Designing a nanobody against the protein GrpE

Target sequence, GrpE: MTTPETERDPQYPDGDAGPAGAATGAQDPAAVLKERDELKDQLLRSRAEFANYQKRARQQAEADREYAVGNLARDLLDAMDNLERAEEALRASGQEGVSSGLEMVRKQILATLAKYKIEPIEALGQHFDPNLHEALMRKPAADVPEGTVVMELGKGYRIHDRVLRPSKVAVSVSP

Starting nanobody (VHH) sequence: EVQLVESGGGVVQPGGSLRLSCVASRIPISSSIMAWYRQTPGNQRDWLATILPDGDQDYADSVKGRFTVSRDNAKNTVYLQMNSLRPEDTALYYCRDVLGNYWGQGTLVTVSS

This is the structural model for those sequences.
Amino acid sequence: MTTPETERDPQYPDGDAGPAGAATGAQDPAAVLKERDELKDQLLRSRAEFANYQKRARQQAEADREYAVGNLARDLLDAMDNLERAEEALRASGQEGVSSGLEMVRKQILATLAKYKIEPIEALGQHFDPNLHEALMRKPAADVPEGTVVMELGKGYRIHDRVLRPSKVAVSVSP
Amino acid sequence: EVQLVESGGGVVQPGGSLRLSCVASRIPISSSIMAWYRQTPGNQRDWLATILPDGDQDYADSVKGRFTVSRDNAKNTVYLQMNSLRPEDTALYYCRDVLGNYWGQGTLVTVSS
Repeated sequence: MTTPETERDPQYPDGDAGPAGAATGAQDPAAVLKERDELKDQLLRSRAEFANYQKRARQQAEADREYAVGNLARDLLDAMDNLERAEEALRASGQEGVSSGLEMVRKQILATLAKYKIEPIEALGQHFDPNLHEALMRKPAADVPEGTVVMELGKGYRIHDRVLRPSKVAVSVSP
Repeated sequence: EVQLVESGGGVVQPGGSLRLSCVASRIPISSSIMAWYRQTPGNQRDWLATILPDGDQDYADSVKGRFTVSRDNAKNTVYLQMNSLRPEDTALYYCRDVLGNYWGQGTLVTVSS
């Protein structure tokens, strides 16, 4: 006998309640069947919930693996900034060969980061987006719409669809 | 390790002035982008002012004309001069090395009516 009940009911089934309350030690067969059906429903519900948990856990573990390098990469971004700064300083001092060597290394690191879907955020020339950019300064600029990124003060990066750090930018305002 | 130490906070009456200092170690502020922020309980940090290495600077509208950012490269120190203080300026004030993303621990400013 299968009961399609959804939740537990501590009462006997509708209809007949035998004199079982007074006769200790013997249980009403209808009450036993109801309890069995309630436990079966609980088991089926628990199995479904466990299956859903397993699915969510596997999805979360895959996401964790895909994003695991994000913290390391965030810590390395300061080194990327310093490489770029060193390239610019060497170029400005006339040491073009050394500057080009550092640029090659920086580009190799960028290519490696790209294998893990870690990529620079496009900022210069874009409309300011607070999800991608952090405005540190406003600049009067007549040639662009208000709210355009006119300076990239520091590079932002993303991992897949998440921002590791925003670009640090100057945003245009009307003169 | 880079350290930023803010100081100069305190209690002041409305209309008063304070000068905050941010002493940096292990980075040269002369080549750094430095900024000031403030935070009230339960809110995010609000940007106040930025100073670039070339001296270019900008201010949030709420403080423009009242606050001035400056630096002394010889002392490796950034300043925030706060004039015409108001009760709504009461907050914890932080300096920041923007590109390194280093923050000080903050200095408390209380403007009591």

The site on GrpE centres on a mostly extended stretch of chain carrying E134, L136, M137, R138 and K139. Strand residues M151, L153, G154 and K168 and helical residues D78 and R85 complete it, giving a surface that mixes hydrophobic and charged side chains.

In the starting nanobody, T50, L52, D56, D58 and Y59 of the CDR2 loop lie along target residues 136 to 139, with framework residues W47 and D61 alongside. The binder's Y37 and R96 meet target E134, and V98 of its CDR3 loop rests against target L136 and K168. Residues are numbered sequentially along each chain, not by an antibody scheme. All structures and outcomes here come from computation, not from measurement.

Round 1. The binder receives two substitutions, D to N at position 58 in CDR2 and L to Q at position 99 in CDR3, and predicted binding is much weaker. D58 originally lies against target M137 and R138, with a hydrogen bond to the R138 backbone and a salt bridge to its side chain. L99 only grazes a patch that includes target D81, R85 and L153. The variant cannot be placed reliably on GrpE, so its contacts are unknown. Asparagine has the shape of aspartate without the charge, which suggests a lost salt bridge, but either substitution could be responsible. The starting design is kept.

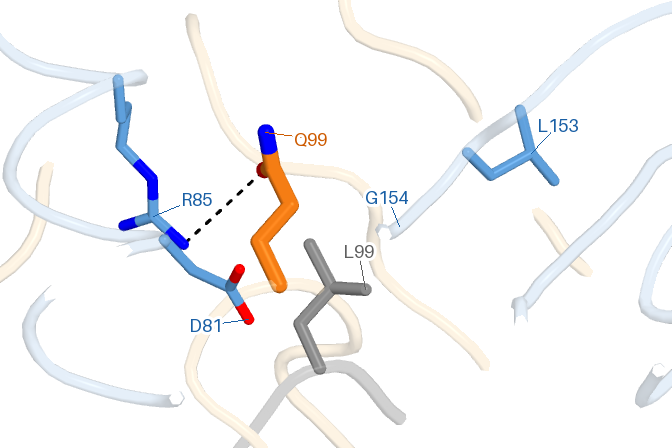
L to Q at binder position 99 near target D81, R85, L153 and G154, with the old side chain in gray, the new one in orange and target residues in blue. Here and below, any dashes link polar atoms that lie close in one sampled model; only those that persist from model to model count as bonds in the text.

Round 2. Changing D to I at position 58 is predicted to weaken binding greatly. No dependable model of the complex emerges. Isoleucine could in principle sit against target M137, but its side chain offers neither a hydrogen bond nor a charge to target R138. Hydrophobic contact alone therefore seems a poor replacement for what aspartate does, and the substitution is dropped.

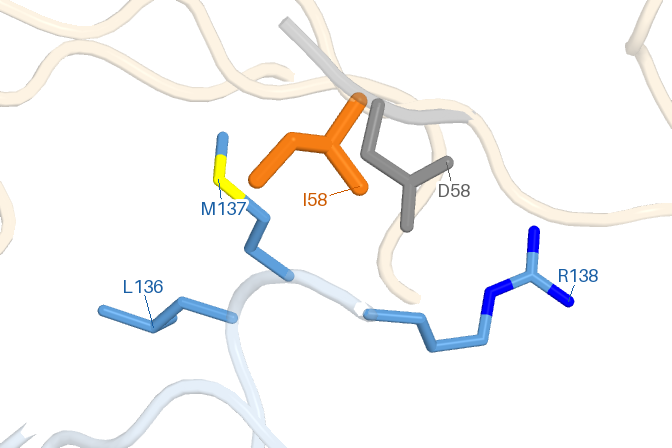
D to I at binder position 58, overlaid on the earlier design's pose, with target L136, M137 and R138.

Round 3. N to D at position 101, in CDR3, is predicted to be beneficial. Neither residue makes lasting contact with GrpE. Elsewhere, binder D58 loses its close packing against target R138 while keeping the hydrogen bond and salt bridge. These contacts do not explain the gain, although an added negative charge may suit a site rich in lysine and arginine. The variant with D101 becomes the best design so far.

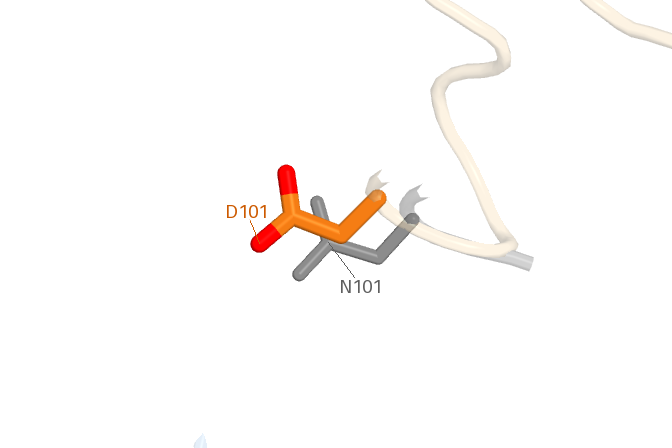
N to D at binder position 101, with no target residue near enough to be drawn.

Round 4. With Y to Q at position 59 in CDR2 and V to F at position 98 in CDR3, the nanobody is expected to be a far weaker binder. Beforehand, Y59 hydrogen bonds to target R138 through its own backbone, and V98 sits against target L136 and K168. Afterwards the binding geometry is uncertain. Glutamine has the same backbone as tyrosine, so crowding by the large phenylalanine ring is a plausible cause, though the pair does not isolate it. Neither substitution is kept.

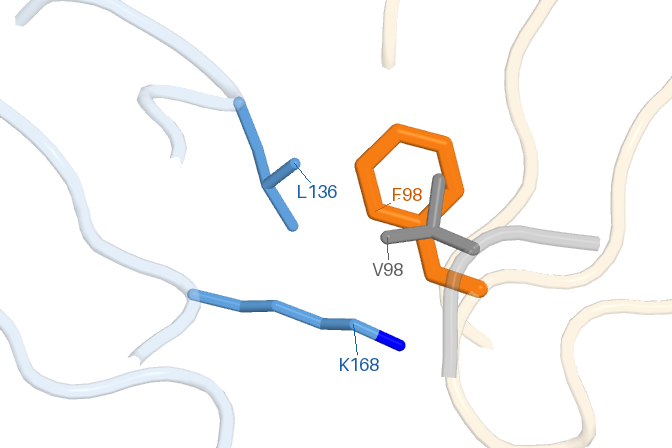
V to F at binder position 98, beside target L136 and K168.

Round 5. D to W at position 58 is predicted to be strongly deleterious. The aspartate touches target M137 and holds both the backbone and the side chain of target R138, whereas the tryptophan variant finds no convincing position on GrpE. An indole ring cannot supply the salt bridge and is probably too bulky to lie so close to the target strand. D58 stays.

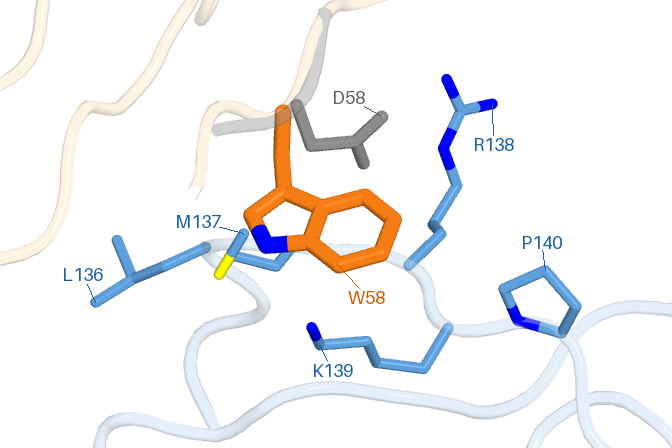
D to W at binder position 58, superimposed on the earlier design's pose, with target residues L136 through P140.

Round 6. Replacing Q with I at position 57, in CDR2, is predicted to be neutral. Both side chains merely brush target M137, so the added hydrophobic surface apparently finds little to cover. Neighbouring binder residue D58 regains its packing against target R138, with no evident benefit. The best design so far retains Q57.

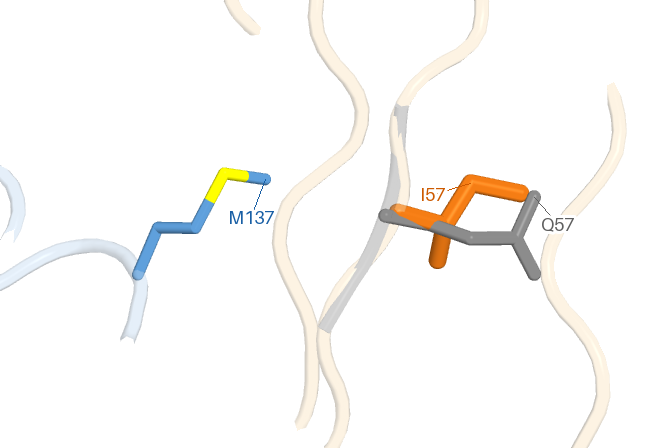
Q to I at binder position 57, near target M137.

Round 7. The substitution is D to E at position 58, and predicted binding is much weaker. The complex can no longer be modelled with confidence. Glutamate keeps the negative charge and adds just one methylene group, so charge is evidently not sufficient. The likely lesson is one of reach: aspartate places its carboxylate where it can meet both the backbone and the side chain of target R138, and a longer residue may overshoot. The variant is set aside.

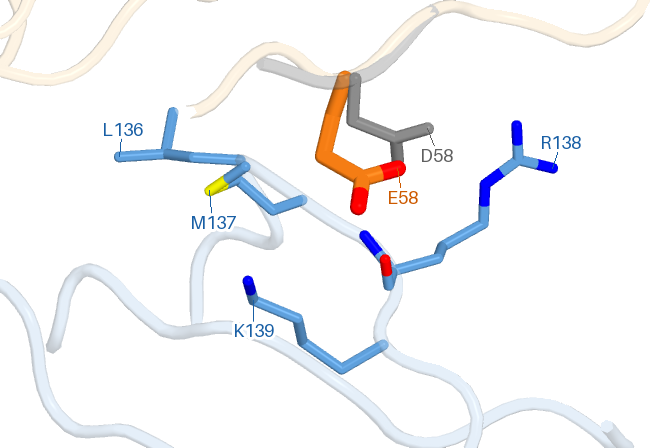
D to E at binder position 58, laid over the earlier design's pose, with target L136, M137, R138 and K139.

Round 8. Together, Y to L at position 59 in CDR2 and G to K at position 100 in CDR3 are predicted to strengthen binding. L59 preserves the backbone hydrogen bond to target R138, showing that this contact does not need the tyrosine ring. G100 has no persistent partner, while K100 comes near target R85, a pairing of positive charges that would ordinarily repel. The contacts leave the improvement unexplained, and neither substitution can be credited alone. Both join D101 in the best design so far.

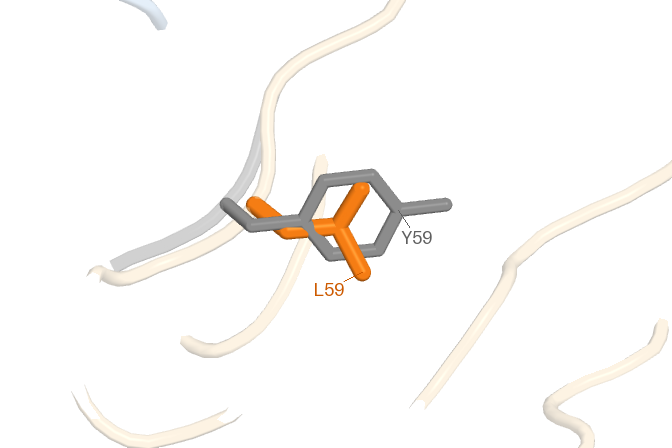
Y to L at binder position 59, with no target residue close enough to appear.

Round 9. P to R at position 53, in CDR2, leaves predicted binding about the same. The proline makes no regular contact with GrpE, and the arginine brings another positive charge near target R85. A long, flexible side chain may be able to ease that repulsion by turning toward solvent. The substitution is not carried forward.

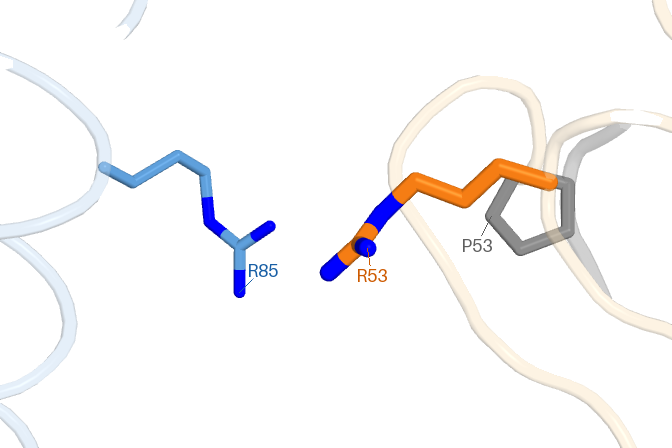
P to R at binder position 53, near target R85.

Round 10. A variant with T to V at position 50 in CDR2 and L to H at position 99 in CDR3 is expected to be a much weaker binder. T50 lies against target L136 and hydrogen bonds to its backbone. Valine is similar in size but lacks the hydroxyl, and it only skims target L136 and M137. L99, which by now rests against target K168, gives way to a histidine with only faint contacts to target D78, D81, R85 and R165. Both positions lose interactions, so both may contribute to the decline. T50 and L99 remain.

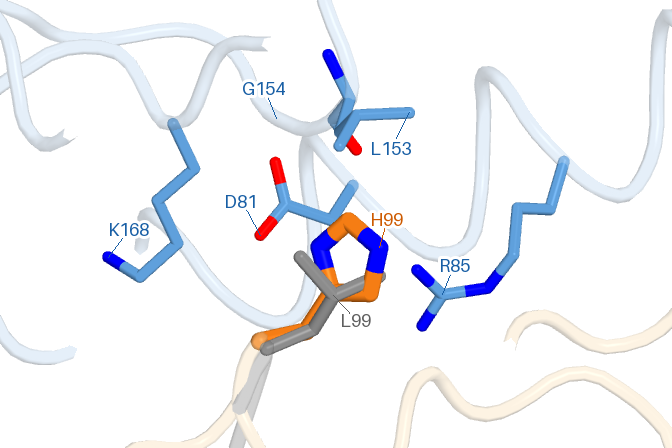
L to H at binder position 99, with target D81, R85, L153, G154 and K168.

Round 11. D to S at position 58 is predicted to weaken binding. Serine still touches target M137 and hydrogen bonds to the backbone of target R138, but the salt bridge and packing with that arginine are gone. Other binder contacts shift: W47 gains a hydrogen bond to the target L136 backbone, T50 moves its packing from target L136 to M137, and L99 leaves target K168. The penalty is milder than for the earlier replacements of D58, plausibly because a short polar side chain does part of aspartate's job. D58 is retained.

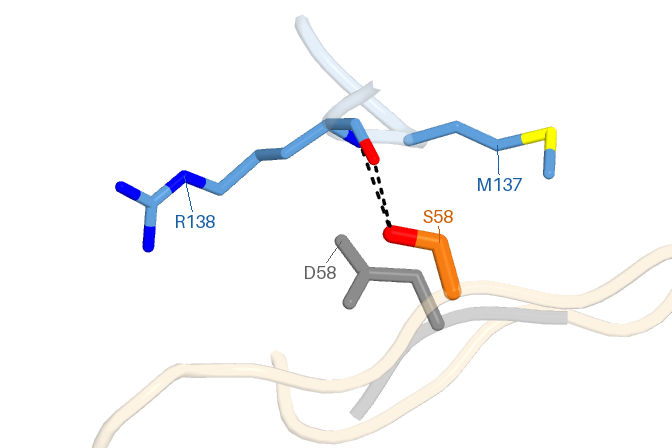
D to S at binder position 58, beside target M137 and R138.

Round 12. D to Y at position 58 is combined with K to G at position 100, and the pair is predicted to be highly deleterious. No trustworthy arrangement of the two proteins is found. Restoring glycine removes the positive charge near target R85, while tyrosine puts a large neutral ring in place of the carboxylate that holds target R138. The tryptophan result makes tyrosine the likelier cause, although losing K100 may also matter. Both substitutions are discarded.

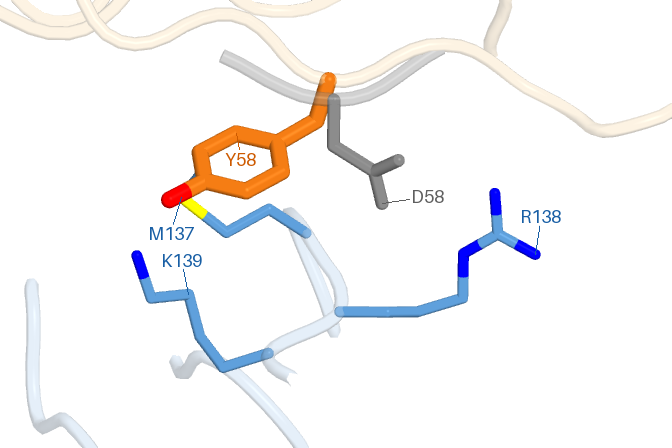
D to Y at binder position 58, overlaid on the earlier design's pose, with target M137, R138 and K139.

Round 13. After T to W at position 50, predicted binding is far weaker. The threonine sits close enough to target L136 to touch it and hydrogen bond to its backbone, and the tryptophan variant has no well-defined placement. The large ring probably holds the two surfaces apart, in addition to removing the hydroxyl. The best design so far keeps T50.

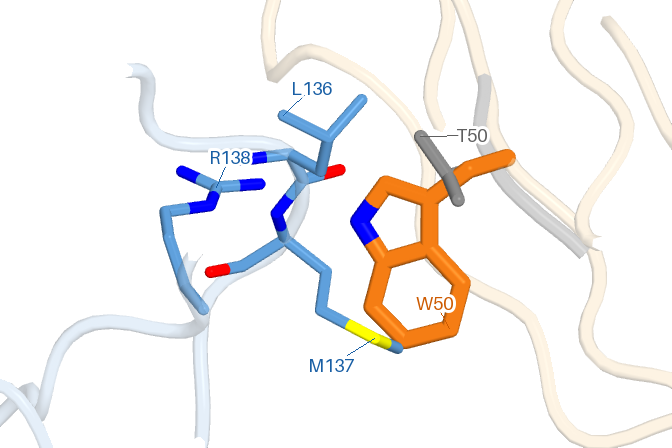
T to W at binder position 50, superimposed on the earlier design's pose, with target L136, M137 and R138.

Round 14. T to L at position 50 and D to E at position 58 are together predicted to weaken binding severely. The original residues hydrogen bond to the target backbone at L136 and R138, respectively, and the new complex is too uncertain for its contacts to be read. Glutamate alone carries a large predicted penalty in round 7, so this pair says little about leucine except that it does not compensate. Neither is adopted.

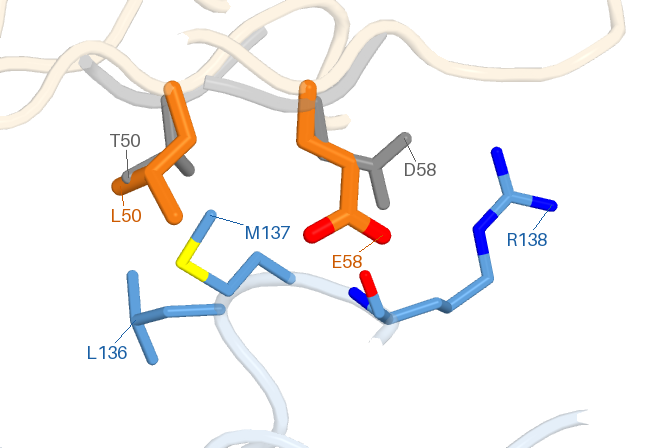
T to L at binder position 50 and D to E at position 58, laid over the earlier design's pose, with target L136, M137 and R138.

Round 15. The nanobody with T to Y at position 50 and L to Q at position 59 is expected to be a much weaker binder. T50 and the backbone of L59 hydrogen bond to target L136 and R138, respectively, but the variant yields no reliable structure for comparison. Tyrosine may crowd the interface, as suggested for tryptophan. Glutamine at 59 also appears in round 4, again with a partner, so it cannot be cleared of blame. The best design so far is unchanged.

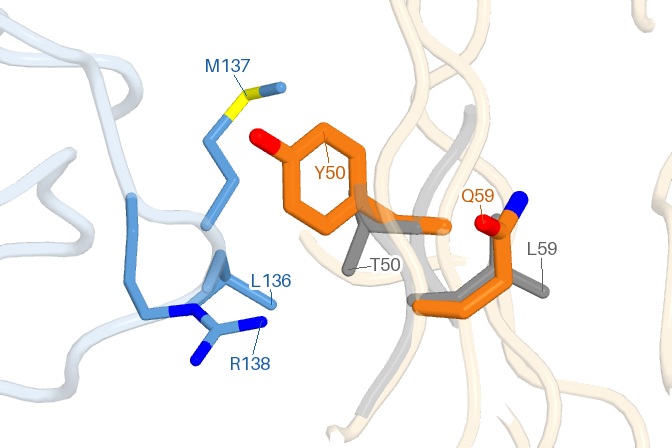
T to Y at binder position 50 and L to Q at position 59, overlaid on the earlier design's pose, with target L136, M137 and R138.

Round 16. V to A at position 98 is predicted to strengthen binding. Valine rests against target L136 and K168, whereas alanine keeps the L136 contact and hydrogen bonds to K168 through its own backbone. Binder D101 now forms a salt bridge with target K168, although it also approaches the negative charge of target E134. The smaller side chain may let CDR3 settle around the lysine, a reading consistent with the proposed crowding by phenylalanine in round 4. A98 is kept.

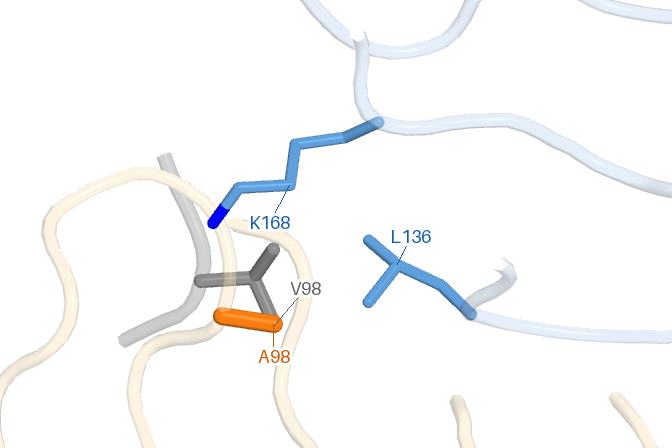
V to A at binder position 98, beside target L136 and K168.

The best design overall comes from round 16 and carries Y to L at position 59, V to A at position 98, G to K at position 100 and N to D at position 101. It is expected to be a much stronger binder than the starting nanobody, and its interface is modelled with moderate confidence.

Final nanobody sequence: EVQLVESGGGVVQPGGSLRLSCVASRIPISSSIMAWYRQTPGNQRDWLATILPDGDQDLADSVKGRFTVSRDNAKNTVYLQMNSLRPEDTALYYCRDALKDYWGQGTLVTVSS

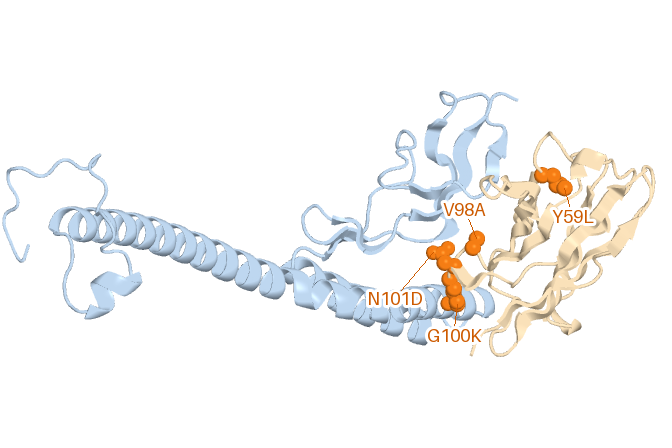
The whole final complex, with GrpE in pale blue, the nanobody in pale orange and the side chains that differ from the start as orange spheres.

Against this site, the predictions favor a binder that meets the target backbone at L136 and R138 with short polar side chains. The clearest preference is aspartate at binder position 58, which combines a hydrogen bond and a salt bridge to target R138. Serine weakens predicted binding, and glutamate, isoleucine and tryptophan weaken it greatly. At position 50 they favor threonine, small and hydroxyl-bearing, although only tryptophan is tested there alone. Position 59 makes its contact through the backbone and accommodates tyrosine or leucine.

In CDR3, the predictions favor a small residue at 98 and an acidic one at 101, both engaging target K168, with leucine retained at 99. K100 is supported only in combination with L59. The final model also sets binder I33 and L52 against the hydrophobic patch of target L136, M137 and L153, and pairs binder D56, D61 and R96 with target K139, R138 and E134, respectively, though none of these positions is varied. The substitutions tried at peripheral positions 53 and 57 make little predicted difference. The changes to avoid, according to the predictions, are added bulk at 50 or 58, probably also at 98, and any departure from the charge and length of D58.